# Editing a minibinder against ribosomal protein S25

A tyrosine sits on a strand among isoleucines and phenylalanines in our target, 40S ribosomal protein S25 from Lotharella. The sequence used here may be just one domain of the protein.

Target: MVSKKSTRKITNLNTTFSKKISNLSPMIKNDILKEIKLKKVFTSLSISCLLNIKHSIILHIIEKLMFEKHLILIQYSTKEKFYILINPDII

Starting minibinder, 86 residues: SKFDIPEVKNVFKKAERILKEKGFSKKEQEIILNIAKEIFDHLAELKEERGSKLTEEEFFQSPKVINKAMEIVEAVIEFFAERKNQ

Predicted complex (target, then binder):
Amino acid sequence: MVSKKSTRKITNLNTTFSKKISNLSPMIKNDILKEIKLKKVFTSLSISCLLNIKHSIILHIIEKLMFEKHLILIQYSTKEKFYILINPDII
Amino acid sequence: SKFDIPEVKNVFKKAERILKEKGFSKKEQEIILNIAKEIFDHLAELKEERGSKLTEEEFFQSPKVINKAMEIVEAVIEFFAERKNQ
Repeated sequence: MVSKKSTRKITNLNTTFSKKISNLSPMIKNDILKEIKLKKVFTSLSISCLLNIKHSIILHIIEKLMFEKHLILIQYSTKEKFYILINPDII
Repeated sequence: SKFDIPEVKNVFKKAERILKEKGFSKKEQEIILNIAKEIFDHLAELKEERGSKLTEEEFFQSPKVINKAMEIVEAVIEFFAERKNQ
């Protein structure tokens, strides 16, 4: 029978963890943007794996960049897509 | 059409040269060149959305615009080249 005493610690840790996620570090965001700018053409998984950052966070950043029209989405196949960074300052 | 502009044609000529040098098949070259066409279509749309007063010809004759477009096309080619070597 596995011990149940760690359940209370997990609850408190989850609350702290939620606060950290909602207050995404500007340093982490800048690391993601730096890698996107460097690669220019990428998949969300490639950025997630390279930086060891949760995939959902990468998707959130991509969504905002797509909304601002900084990225083109290319659907290469039914299961593969990649993004192309268009530099808006050339407009 | 924007694809008749000499500076744009030069991008496609350079892209074709690079694709052949890297050993891409005709099918792969066609796919990548079509993506390059989508890039130019998107840039033209961004130009219009931003209210540019330049004609399409004037816009794509700009060295800043064309050199950036070529950088993006080259990045696409490198993306596919990396996948080819896996």

Every structure here is computed, and every binding outcome is inferred from those models rather than measured. Each variant is compared with the working design, the best so far. Residues belong to the binder unless marked as the target's.

## I31->F

How does I31->F alter the interaction with the target?

Prediction: It leaves it essentially unaltered. In helix 2, phenylalanine rests against target Y76 just as isoleucine does, and the larger ring finds no new partner. I31 stays.

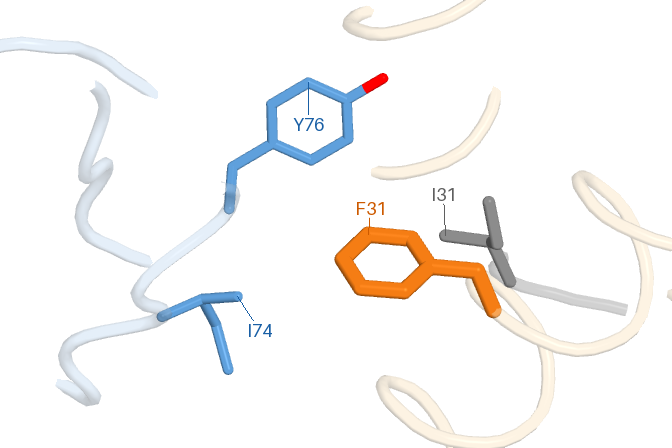
I31->F, with the old side chain gray, the new one orange, and target I74 and Y76 blue. Only one of the repeated predictions is pictured each time, with dashes for its possible hydrogen bonds; the discussion ignores those that don't recur across predictions.

## I72->T

Say we engineer I72->T into the binder. Gain, loss, or no real change?

Prediction: Gain. I72, in helix 4, packs against target I86, whereas threonine only grazes target K40, I84, L85 and I86. Elsewhere, H42 picks up target K69. A smaller, polar side chain may sit more comfortably beside target K40. T72 is carried forward.

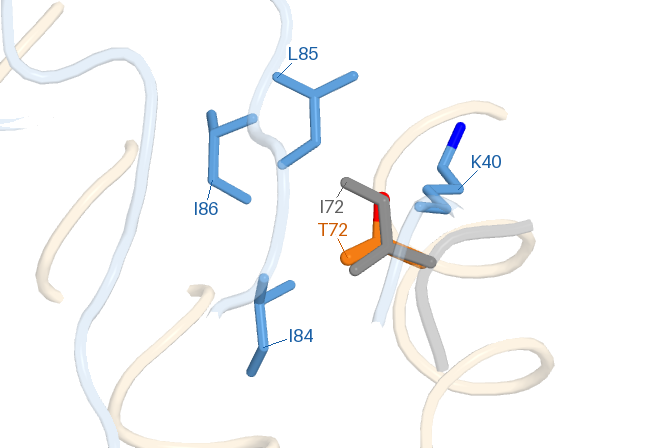
I72->T beside target K40, I84, L85 and I86.

## I31->Y

Suppose someone swaps in I31->Y. Is that an upgrade for binding?

Prediction: No, a large downgrade. I31 now only brushes target Y76, and tyrosine packs against it, so the contacts do not explain the loss. Since phenylalanine is tolerated in the starting design, the added hydroxyl may be responsible. I31 stays.

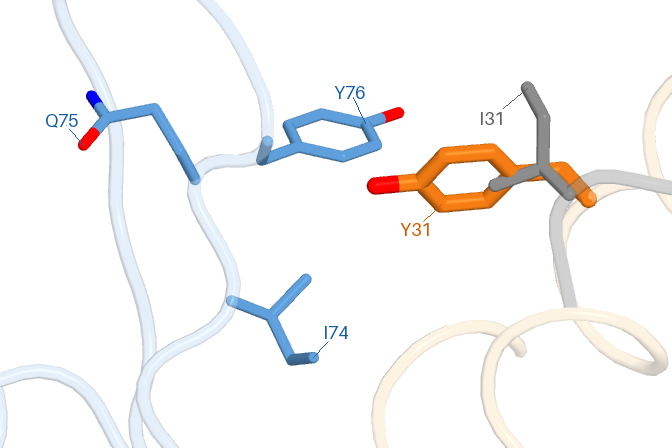
I31->Y beside target I74, Q75 and Y76.

## H42->F, K68->I, A75->S

How does the variant with H42->F, K68->I and A75->S stack up against the working design?

Prediction: Behind it. In helix 2, F42 still meets target K69, I72 and I86 but cannot make histidine's hydrogen bond to the target K69 backbone. In helix 4, I68 removes a positive charge near target K40, while S75 loosens the packing there. The lost bond is a plausible cost, though no edit is isolated. None is kept.

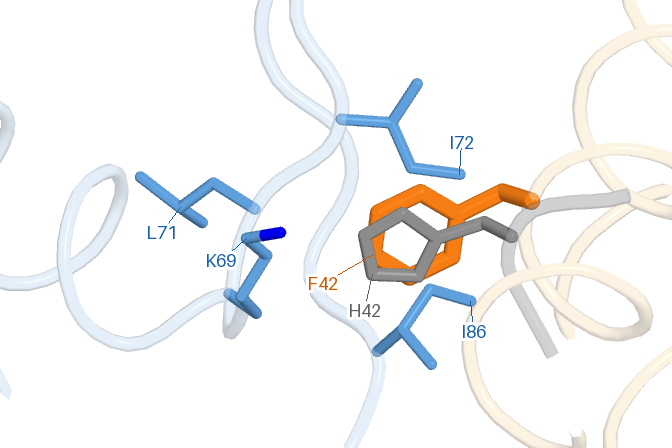
H42->F beside target K69, I72 and I86.

## P6->L, E38->Q, K68->Y

Any binding penalty from P6->L, E38->Q and K68->Y?

Prediction: None; they bring a bonus. K68 holds a like charge close to target K40. Y68 instead hydrogen-bonds to that lysine and to the backbone of target L85 and N87, while lying against target I86, N87 and I90. Q38, in helix 2, settles onto target I74; position 6, in helix 1, has no lasting contact. Trading repulsion for hydrogen bonds probably helps, but the edits share the result. All three are carried forward.

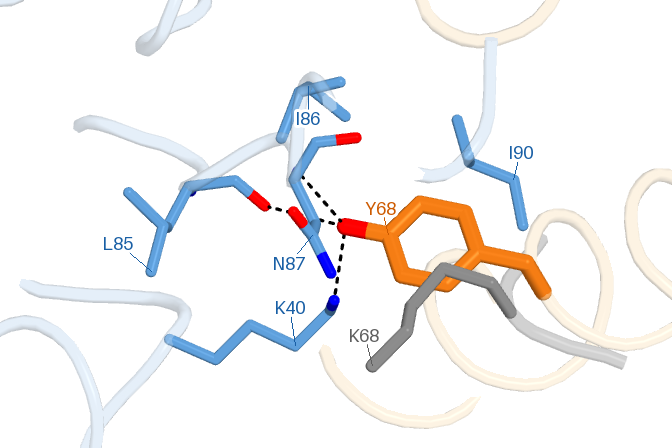
K68->Y beside target K40, L85, I86, N87 and I90.

## I31->D, A75->M, F79->Y

Does binding get worse or better with I31->D, A75->M and F79->Y?

Prediction: Most likely neither. D31 hydrogen-bonds to target Y76, and M75 reaches target K40. In helix 4, Y79 trades packing against target T43 for a hydrogen bond to target E80. The new bonds may only repay the cost of taking polar groups out of water. None is kept.

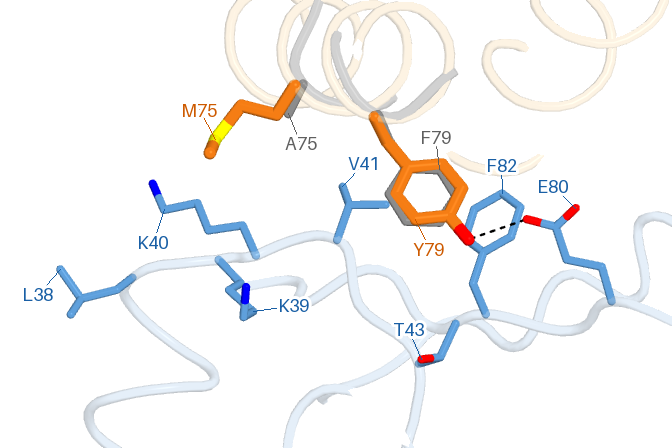
F79->Y and A75->M beside target K40, V41, T43, E80 and F82.

## V65->W, V76->Y, F79->V

How do V65->W, V76->Y and F79->V alter the interaction?

Prediction: It is greatly diminished. In the working design, these helix 4 residues respectively skim target I90, press on target I84, and cover target V41, T43 and F82. The variant cannot be placed reliably on the target, so its contacts are unknown. Two bulky rings replacing valines may crowd the fold or the interface. The edits are dropped.

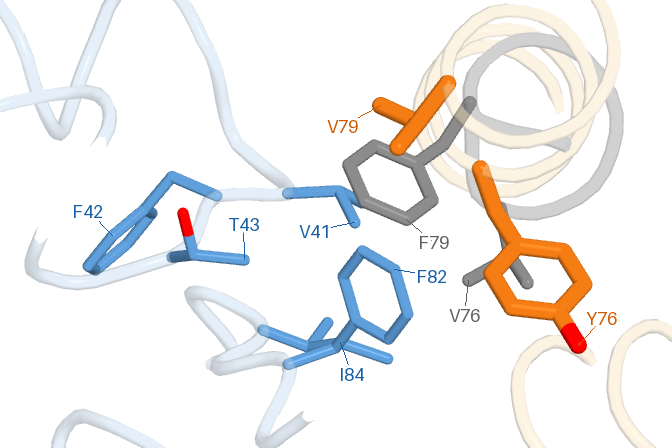
F79->V and V76->Y with target V41, F42, T43, F82 and I84.

## L46->M, R50->H, F79->M

Say we introduce L46->M, R50->H and F79->M. Gain, loss, or no real change?

Prediction: Loss. In helix 2, M46 and H50 both retain target I91, and M46 adds target I86 and P88. M79 loses target T43, and Y68 loses its hydrogen bond to target K40. Flexible methionines may cost more to hold in place, but the blame cannot be assigned. None is kept.

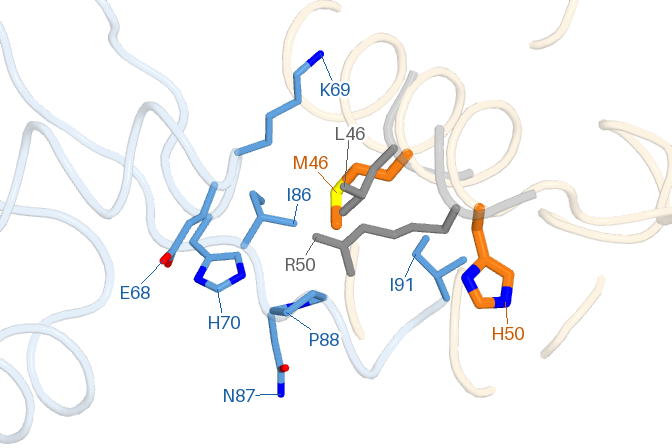
L46->M and R50->H beside target I86, P88 and I91.

## L33->K, Q38->I, S52->N

Would swapping in L33->K, Q38->I and S52->N be an upgrade?

Prediction: No, more of a wash. I38 takes over glutamine's contact with target I74. Position 33, in helix 2, has no lasting contact either way, and the loop residue N52 merely grazes target I91. The working design stands.

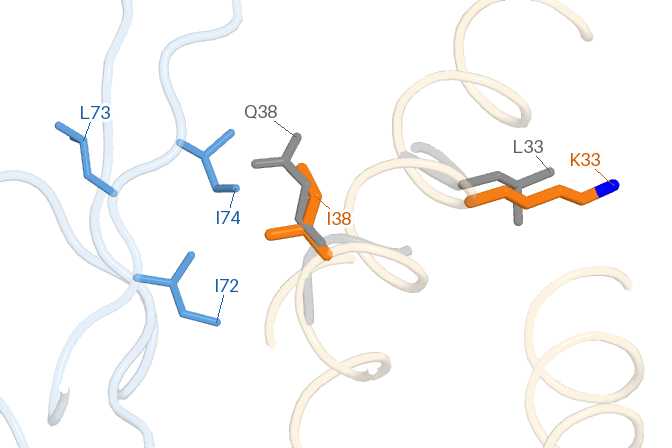
Q38->I and L33->K with target I72, L73 and I74.

## R50->K

How does the R50->K variant compare with the working design?

Prediction: Roughly level. Lysine preserves the positive charge and the contact with target I91, and adds target P88. Either long side chain seems able to lie along this end of the target. R50 stays.

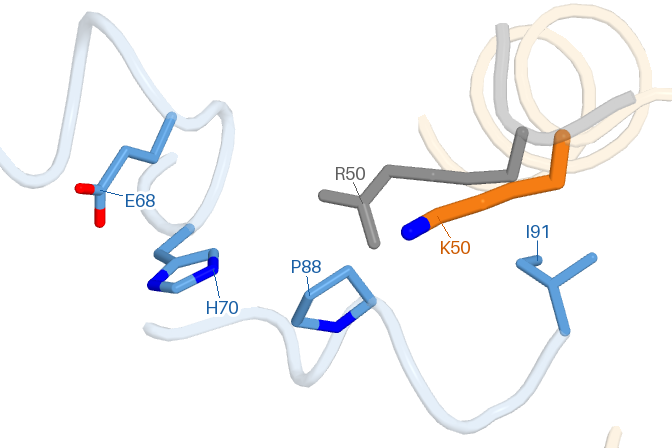
R50->K beside target E68, H70, P88 and I91.

## I35->V

Any binding penalty from I35->V?

Prediction: None, and no bonus either. Valine still reaches target I74 and F82 from helix 2, suggesting that isoleucine's extra carbon adds little on these hydrophobic strands. I35 stays.

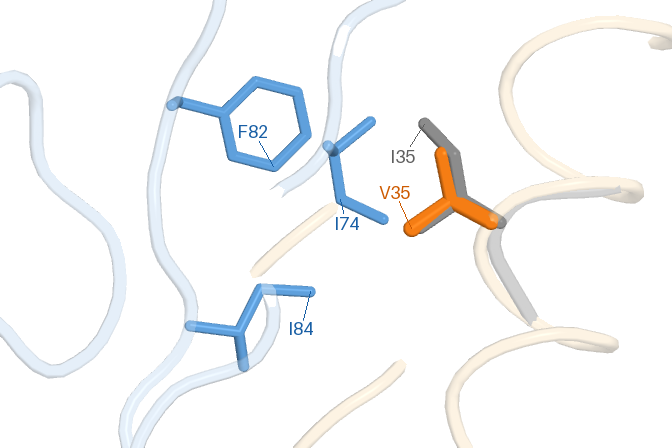
I35->V beside target I74, F82 and I84.

## I31->F, H42->A, F80->V

Is binding worse or better with I31->F, H42->A and F80->V?

Prediction: Better, most likely. F31 covers target I74 and Y76. A42 keeps target I86 but gives up target I72 and K69, including the backbone hydrogen bond, while E45 gains a salt bridge to that lysine. V80, in helix 4, keeps target Y76 and loses target F82.

I31->F alone makes little difference in the starting design, so the two smaller side chains may let the helices settle differently, though neither is tested alone. All three edits are carried forward.

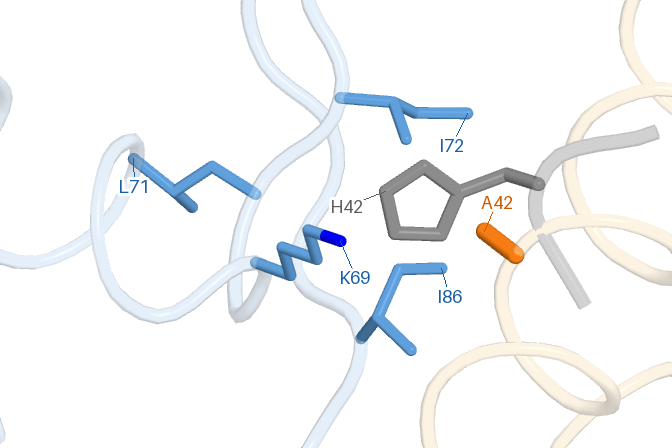
H42->A beside target K69, I72 and I86.

## Y68->V

How does Y68->V alter the interaction?

Prediction: It is diminished. Valine retains only target I90, losing the packing against target K40 and N87 and the hydrogen bonds to the backbone of target L85 and N87. This lone edit shows that tyrosine contributes in the model, probably because it carries a polar tip all the way to the target's backbone. Y68 stays.

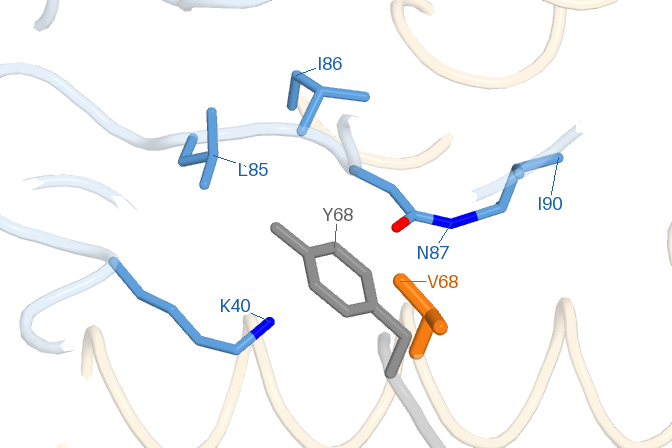
Y68->V beside target K40, L85, N87 and I90.

## D4->E, L6->P, R50->K

Say we build in D4->E, L6->P and R50->K. Gain, loss, or no real change?

Prediction: No real change. Positions 4 and 6 have no stable contact before or after. K50 keeps target I91 but loses arginine's hydrogen bond to target H70. Restoring proline without evident cost suggests that P6->L matters little in the earlier gain. None is kept.

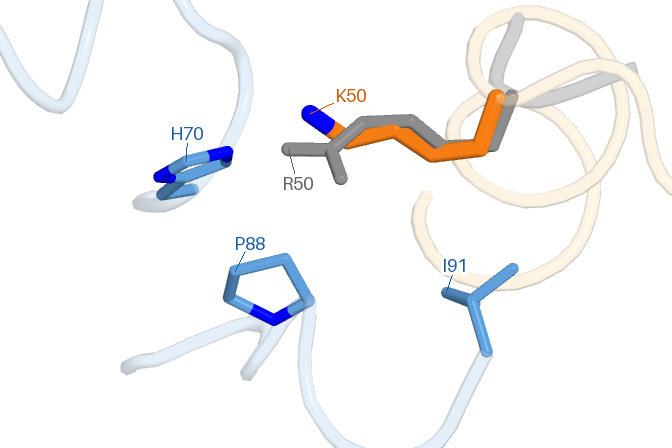
R50->K beside target H70, P88 and I91.

## L46->Y, F79->I, R83->Q

Suppose someone swaps in L46->Y, F79->I and R83->Q. Is that an upgrade?

Prediction: No, a downgrade. L46 nestles among target H70, I86, P88 and I91. Tyrosine keeps only the proline, shifting to target N87 and a hydrogen bond with target D89. I79 loses target T43, and Q83, in helix 4, loses the salt bridge to target E80. Tyrosine may fit leucine's niche poorly, but any of the edits could contribute. All are dropped.

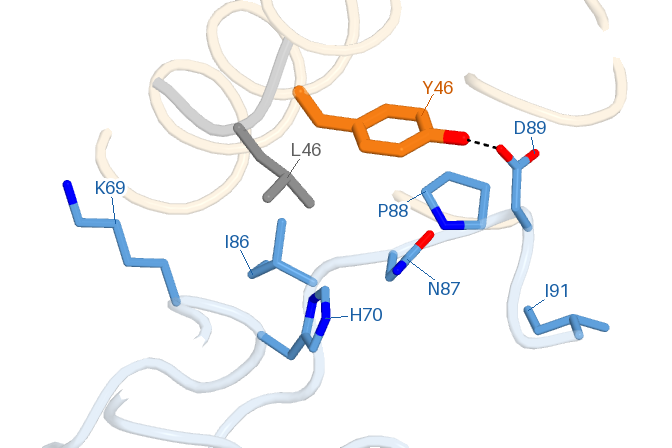
L46->Y beside target H70, I86, N87, P88, D89 and I91.

## Y68->H

How does the Y68->H variant stack up against the working design?

Prediction: Roughly level. Histidine hydrogen-bonds to the backbone of target L85 and I86, and rests on target P88 in place of target K40, N87 and I90. The contrast with valine suggests that a ring able to bond to this backbone is what counts. Y68 stays.

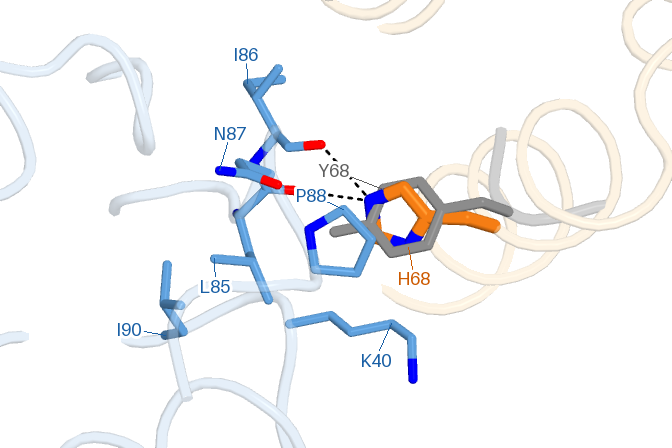
Y68->H beside target L85, I86, N87 and P88.

## R83->Q

Any binding penalty from R83->Q alone?

Prediction: None, and no bonus either. Glutamine stays against target Y76 but gives up the salt bridge to target E80. That bridge appears dispensable, which points to L46->Y, F79->I or the combination as the source of the earlier loss. R83 stays.

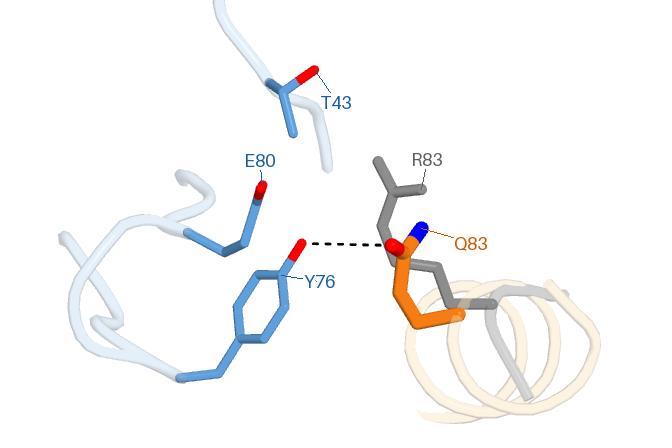
R83->Q beside target T43, Y76 and E80.

## L43->A, E49->D, F79->V

Does binding get worse or better with L43->A, E49->D and F79->V?

Prediction: Most likely neither. In helix 2, A43 largely withdraws from target I86 and I90, while D49 preserves the salt bridge to target K69. V79 keeps target V41 and F82 but loses target F42 and T43. Its tolerance here casts suspicion on V65->W and V76->Y for the earlier large loss, although the surrounding sequence differs. None is kept.

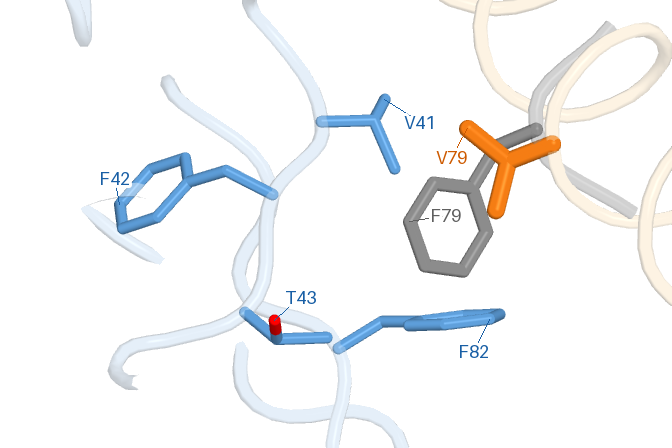
F79->V beside target V41, F42, T43 and F82.

## The resulting design

The best design carries P6->L, I31->F, E38->Q, H42->A, K68->Y, I72->T and F80->V, and its predicted binding is far better than the starting design's.

Final sequence: SKFDILEVKNVFKKAERILKEKGFSKKEQEFILNIAKQIFDALAELKEERGSKLTEEEFFQSPKVINYAMETVEAVIEFVAERKNQ

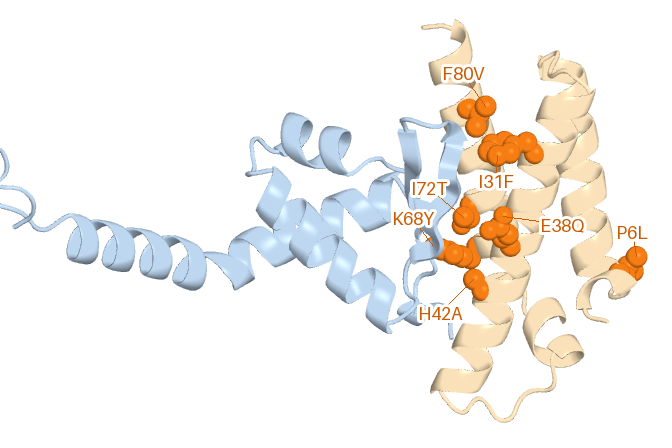
The final complex, with the target pale blue, the binder pale orange, and side chains that differ from the start as orange spheres.

## What this target wants

The predictions favor hydrophobic side chains from helices 2 and 4 laid across the target's strands and C-terminal end. F31, I35, I39, V76, F79 and V80 cover the patch around target I74, Y76, F82 and I84, while L43 and L46 meet the stretch from target I86 to I91. Acidic residues at 45 and 49 pair with target K69.

The clearest preferences are for a hydrogen-bonding ring at 68, tyrosine or histidine, and for threonine over isoleucine at 72. Small residues at 42 and 80 are favored together with phenylalanine at 31. There is room for valine at 35, lysine at 50 and glutamine at 83.

The predictions argue against tyrosine at 31 and valine at 68. Bulky aromatic replacements at 42, 46, 65 and 76 also deserve caution, though each appears only alongside other edits. Extra contacts alone do not ensure better predicted binding.